Interviewer: The target is dihydrofolate reductase from Agromyces sp. Leaf222: MGLVWAEAEGGVIGRDGGMPWHVPEDLAHFKAVTLGAPVVMGRKTWDSLNPRFRPLPGRRNVVVTRQAGWAVEGADAAASVDEALALVGDVDRVWVIGGSELFGSTLALADRLEVTELRHADGAFRPADGDVLAPPVGPEFEPTRGDEHTSASGIRYRFVTYRRP

The starting nanobody, numbered sequentially along its chain, is: QVQLVESGGGLVQPGGRLRLSCAASGFNFSIYRMQWYRQSPGTERELVAAISPGGGTTDYGDSVKGRFTISRDNAKTTVYLEMNSLKPEDTATYYCSASNRFQEYWGRGTQVTVSS

The two are predicted to dock like this:
Amino acid sequence: MGLVWAEAEGGVIGRDGGMPWHVPEDLAHFKAVTLGAPVVMGRKTWDSLNPRFRPLPGRRNVVVTRQAGWAVEGADAAASVDEALALVGDVDRVWVIGGSELFGSTLALADRLEVTELRHADGAFRPADGDVLAPPVGPEFEPTRGDEHTSASGIRYRFVTYRRP
Amino acid sequence: QVQLVESGGGLVQPGGRLRLSCAASGFNFSIYRMQWYRQSPGTERELVAAISPGGGTTDYGDSVKGRFTISRDNAKTTVYLEMNSLKPEDTATYYCSASNRFQEYWGRGTQVTVSS
Repeated sequence: MGLVWAEAEGGVIGRDGGMPWHVPEDLAHFKAVTLGAPVVMGRKTWDSLNPRFRPLPGRRNVVVTRQAGWAVEGADAAASVDEALALVGDVDRVWVIGGSELFGSTLALADRLEVTELRHADGAFRPADGDVLAPPVGPEFEPTRGDEHTSASGIRYRFVTYRRP
Repeated sequence: QVQLVESGGGLVQPGGRLRLSCAASGFNFSIYRMQWYRQSPGTERELVAAISPGGGTTDYGDSVKGRFTISRDNAKTTVYLEMNSLKPEDTATYYCSASNRFQEYWGRGTQVTVSS
């Protein structure tokens, strides 16, 4: 099981109802990482997808929710992460795509994290009260950091793969 | 069908002002970050301004800080760019963009020309 997210300085993954950046290269990276594999998400993440363009194409979409009777066209419902993993069956890779609560509850089960590290070019970005944060990644994970690039938005980014040794 | 339709571009003299609008449809506008980018011939697209889904956080390119103001009206599903103290170097096609973690959309652009 893998987790995939993008974070700014201080581990910020959300602010004021969304991501505080636009990095098209990260959207492309997310697609490249997840395409062809099942994706697992919370209900809020499912609700954030445009109804006209969900489920995410080329991937089995599984929504984890405790809401009894919850069902939606295009996704499988699961009451827990364990149920979601049972639904997808014997597959090579499953990706948890959000949100923050689901990342936090699944980090201990993950063997791989695909994290996009973002920073503002002049260092002006700072975490703020009310920000949504990524779970802390501990020393049990070994990072492999790619090269840093700059997006058209002026945001610097790099892709980091974390693996358990 | 997602649509982002820019309007309000045109020809204006240096020191003048314009207001761009971007009317959005086909997605839940209130949960998307909205951006204005611009591009001149022979250059790469650059960020002009951005605004959070709730409207509480804005960001500006260095060359437009203090002169341009982004705002949004979630009830009208419209984002605006107030452009003051326009300079010839502001001449470009201005594009509206909407994004979240998983999806992005682009408008077709509106031309702004600053010339005497």

Designer: Every structure and binding outcome here is computed rather than measured.

Interviewer: Binder E104, in CDR3, hydrogen-bonds to target H22 and rests against L27. Is E104M enhancing, neutral or detrimental?

Designer: Strongly detrimental, by prediction. No reliable binding pose emerges, so contacts cannot show why. The parent sequence keeps E104.

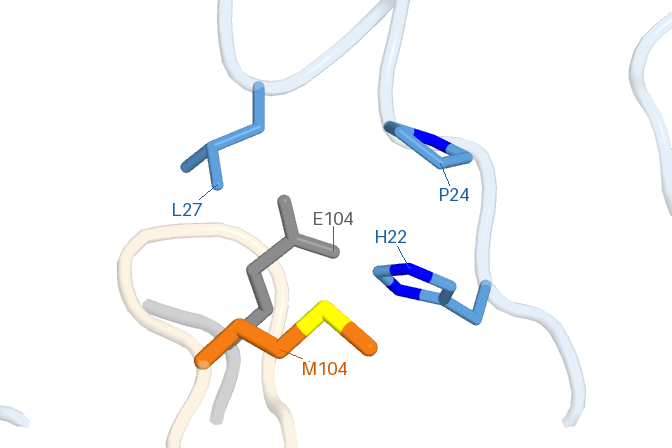
E104M beside target H22, P24 and L27, with the old side chain gray, the new one orange and target residues blue. The close-ups each come from a single predicted structure, whose polar contacts are dashed; the text follows the consensus of the predictions, so the two can differ.

Interviewer: Next door, binder Y105 hydrogen-bonds to target N50. Does Y105I improve or worsen binding?

Designer: Neither; the prediction looks neutral. Isoleucine only grazes N50, and binder G26 loses its hydrogen bond there, while binder Y32 gains one to the target's S48 backbone. Gains and losses may cancel, and the change is not kept.

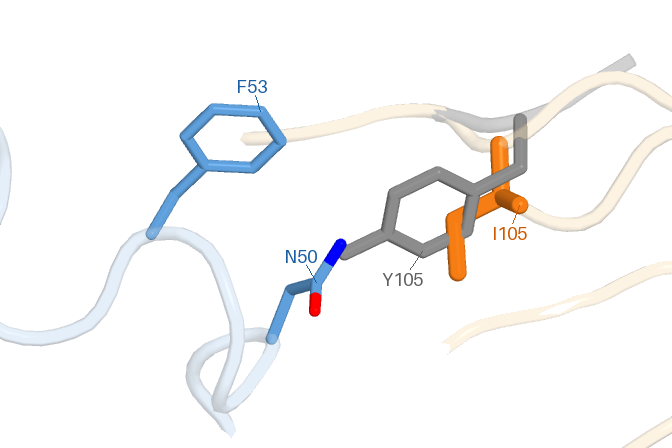
Y105I beside target N50 and F53.

Interviewer: In CDR1, I31 touches target S48, and R33 lies against target P20 and W21. In CDR2, T57 skims target R15 and D16. What happens with I31G, R33N and T57I together?

Designer: Predicted affinity rises, and this becomes the parent sequence. G31 makes little contact, N33 hydrogen-bonds to the target backbone at M19 and W21, and I57 settles against target A124 and F125. A short amide plausibly suits that loop's backbone, and isoleucine the nonpolar patch, but this step cannot divide the credit.

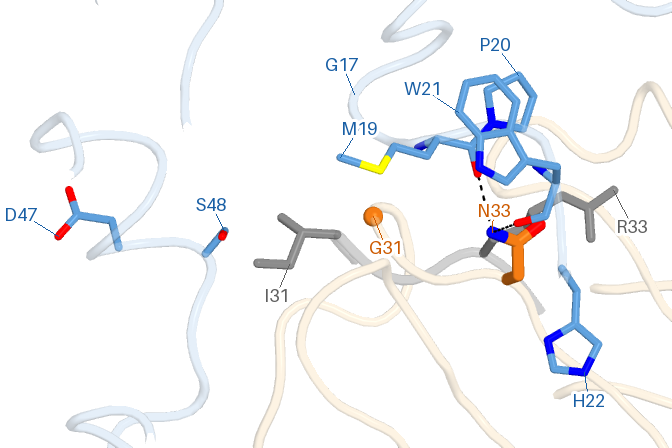
R33N and I31G near target G17, M19, W21, H22 and S48.

Interviewer: In CDR2, A50 brushes target H22. In CDR3, R101 forms a salt bridge with target D26, and Q103 hydrogen-bonds to the target backbone at N50 and F53. Do A50S, R101L and Q103R together weaken or strengthen binding?

Designer: They weaken predicted binding sharply and are dropped. No dependable complex emerges. Losing the polar anchors may be responsible, though no single change can be blamed.

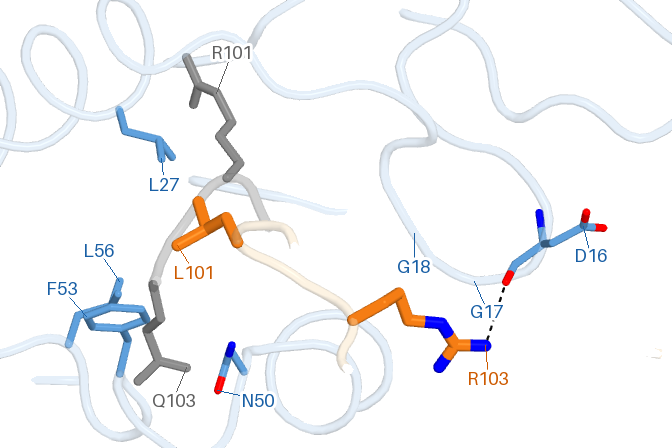
R101L and Q103R with target D16, L27, N50, F53 and L56.

Interviewer: Binder R101 also hydrogen-bonds to the target's W5 backbone and lies against W5, A6, M19 and F30. Tell me what R101F alone does to affinity.

Designer: It lowers predicted affinity greatly, so R101 stays. Phenylalanine still touches those residues but forms neither the hydrogen bond nor the D26 salt bridge. Filling this pocket is apparently not enough without complementing its charge.

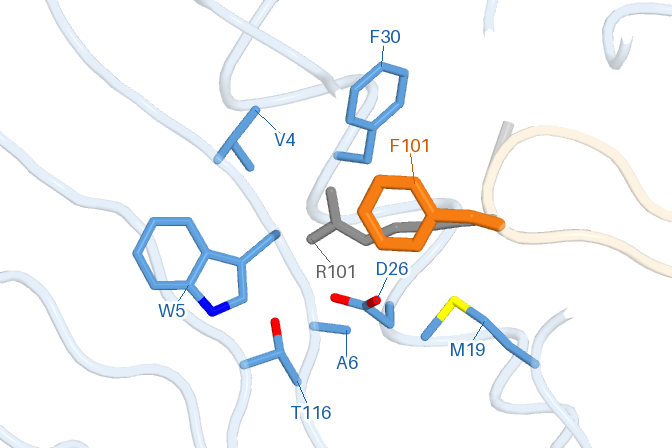
R101F among target W5, A6, M19, D26 and F30.

Interviewer: Binder E104 now just rests against target L27. How would you classify E104F?

Designer: As highly detrimental in the prediction, with no trustworthy pose, so it is discarded. Methionine and phenylalanine both fare badly despite the target's nearby leucine. Glutamate's charge or polarity may matter in a way that contact doesn't reveal.

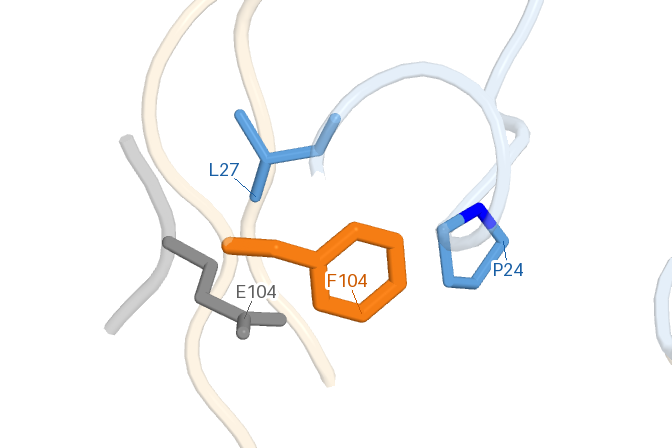
E104F beside target P24 and L27.

Interviewer: Binder R101 pairs with target D26 in the pocket lined by W5, A6, M19 and F30. Does R101I improve or worsen binding?

Designer: It worsens predicted binding severely and is rejected. Isoleucine retains only the contact with target M19, probably lacking both the reach and the charge this pocket favors.

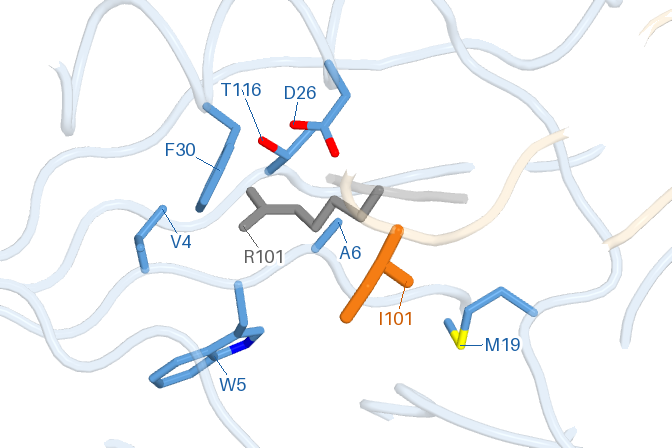
R101I among target W5, A6, M19, D26 and F30.

Interviewer: In the current parent sequence, Y105 leans on target N50 and F53. What happens to affinity when Y105I is introduced here?

Designer: Predicted affinity rises, and the change is carried forward. I105 keeps contact with N50, while binder Y32 and N100 gain hydrogen bonds to the target backbone at N50 and S48, respectively. The smaller side chain may let nearby loops settle. The same change is neutral in the starting design, so its value seems to depend on the surrounding sequence.

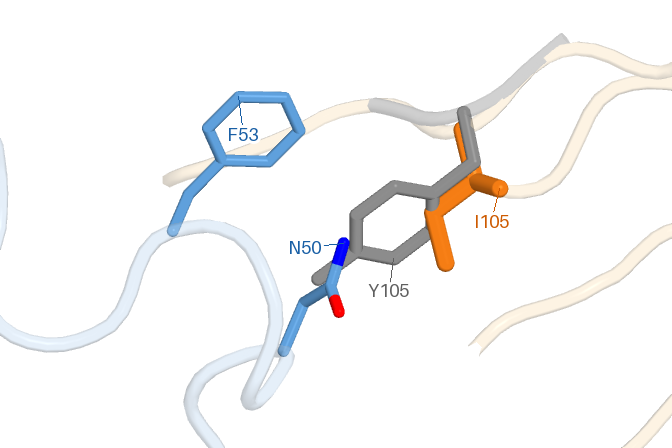
Y105I near target N50 and F53.

Interviewer: Binder S52, in CDR2, touches target P20. Does S52M weaken or strengthen binding?

Designer: It weakens modelled binding, so S52 stays. Methionine adds contact with target W21, but binder N33 stops packing there and binder P53 loses target M19. The extra bulk may displace its neighbors.

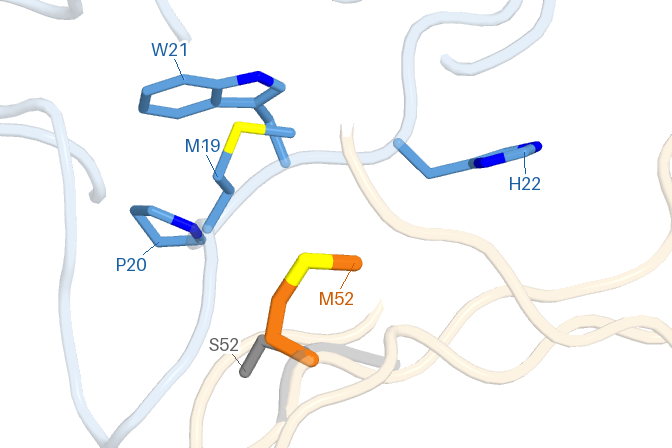
S52M beside target M19, P20, W21 and H22.

Interviewer: Binder I57 sits against target A124 and F125. Tell me what reverting it, I57T, does.

Designer: It lowers predicted affinity, so I57 remains. Threonine scarcely reaches that patch. This step isolates one of the earlier combined changes and suggests that its hydrophobic contact contributes.

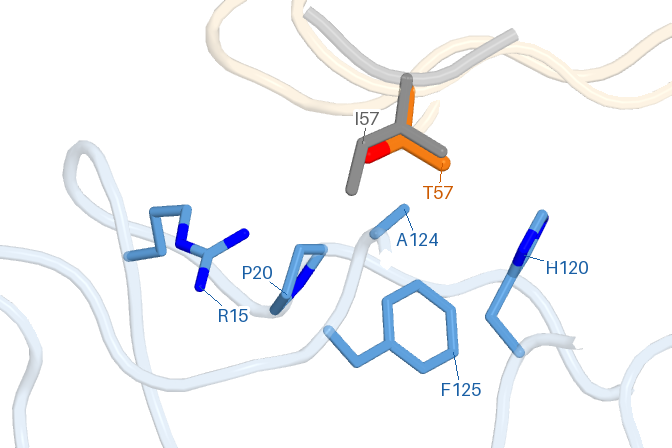
I57T near target P20, H120, A124 and F125.

Interviewer: Binder G31 grazes target G17 and G18, binder N33 bonds to the target's M19 and W21 backbone, and I57 covers its patch. How do G31A, N33L and I57T fare together?

Designer: They are predicted to be detrimental, and none is kept. A31 and T57 make only faint contact. L33 lies against target P20, W21 and H22, but its side chain cannot hydrogen-bond, and binder Q35 and Y37 lose their bonds to H22. Those losses may matter, though I57T already hurts alone.

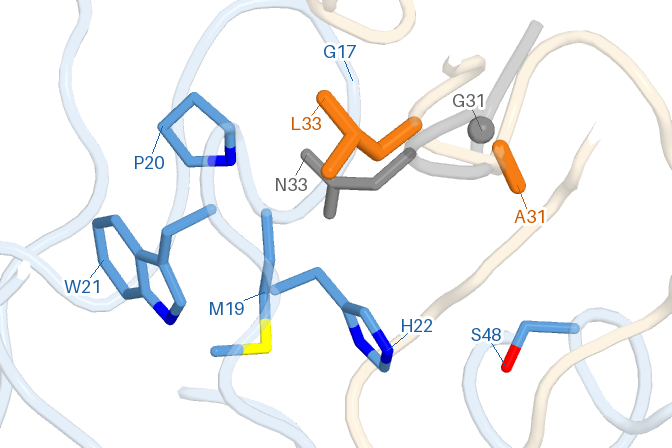
N33L and G31A near target G17, M19, P20, W21, H22 and S48.

Interviewer: Binder Y32, in CDR1, hydrogen-bonds to the target backbone at S48 and N50. Does Y32N improve or worsen binding?

Designer: It improves predicted binding and enters the parent sequence. N32 has no stable target contact, but binder F27 now meets target N50, and binder I105 meets target F53. Removing the ring may let these neighbors approach, an indirect explanation at best.

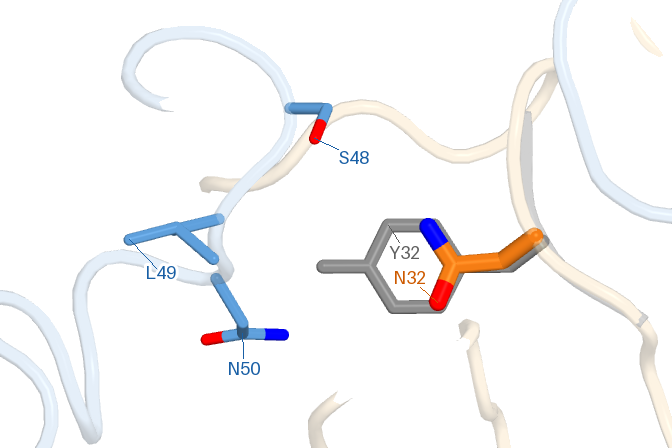
Y32N beside target S48, L49 and N50.

Interviewer: With binder I105 against target N50 and F53, what happens on introducing I105R?

Designer: Computed affinity falls, so I105 stays. Arginine touches F53 but loses N50, and binder Q103 no longer packs against F53. A compact nonpolar side chain seems to fit better.

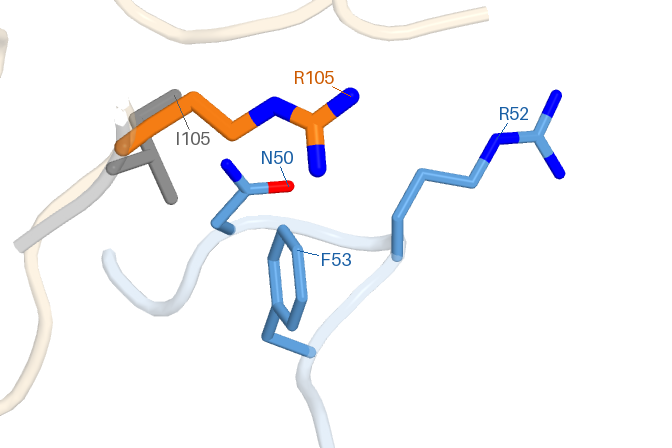
I105R beside target N50, R52 and F53.

Interviewer: Binder G31 skims target G17 and G18. Does G31N weaken or strengthen binding?

Designer: It weakens predicted binding and is dropped. Asparagine makes marginal contact with target G17, D47 and S48, while binder F27 loses target N50 and binder N33 loses target H22. Glycine may permit a more favorable loop shape.

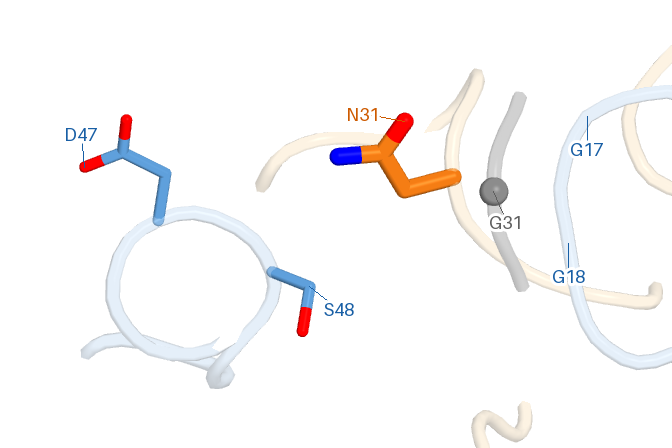
G31N near target G17, G18, D47 and S48.

Interviewer: Binder N100, in CDR3, hydrogen-bonds to the target's S48 backbone. Tell me what N100Y does to affinity.

Designer: It lowers predicted affinity drastically, so N100 stays. The ring may be too large here, but there is no credible pose to confirm that.

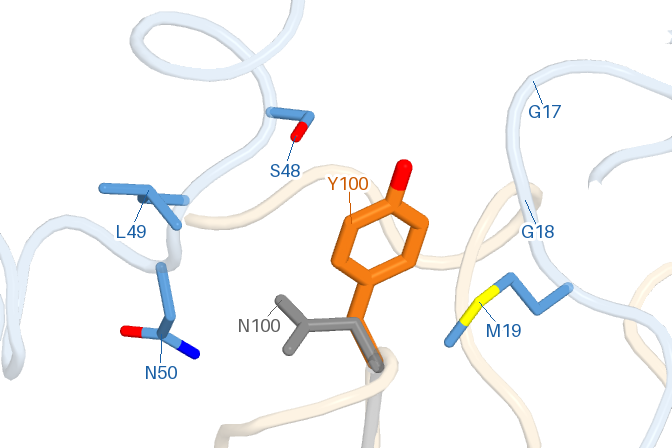
N100Y among target G18, M19, S48, L49 and N50.

Interviewer: Which design is best overall?

Designer: The one carrying I31G, Y32N, R33N, T57I and Y105I. It has a confidently modelled interface and is predicted to bind far better than the start. Its sequence is: QVQLVESGGGLVQPGGRLRLSCAASGFNFSGNNMQWYRQSPGTERELVAAISPGGGITDYGDSVKGRFTISRDNAKTTVYLEMNSLKPEDTATYYCSASNRFQEIWGRGTQVTVSS

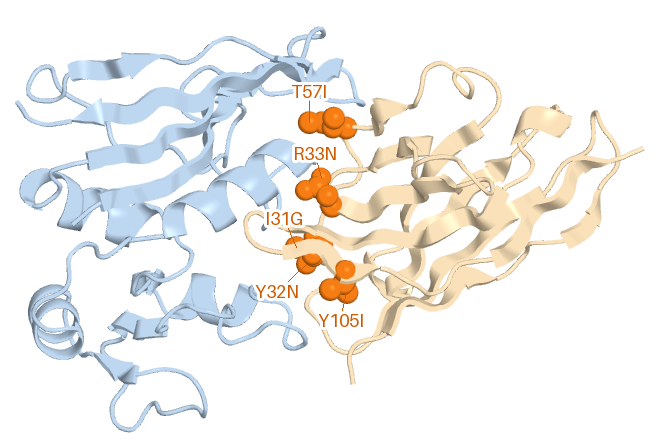
The final complex, with the target pale blue, the binder pale orange and side chains that differ from the start as orange spheres.

Interviewer: What does this target want from a binder?

Designer: The predictions favor a CDR3 with positively charged R101 pairing with target D26, and aromatic F102 against target F30, T45, L49 and I97. The binder's amides N100 and Q103 bond to target backbone, E104 stays beside target L27, and compact I105 meets target N50 and F53.

Elsewhere on the binder they favor N33 bonding to the target's M19 and W21 backbone, Q35 and Y37 bonding to target H22, and hydrophobic I57 on target A124 and F125. They prefer small residues at binder positions 31, 32 and 52. They argue against hydrophobic replacements for R101 or E104, a bulky ring at 100, and arginine at 105.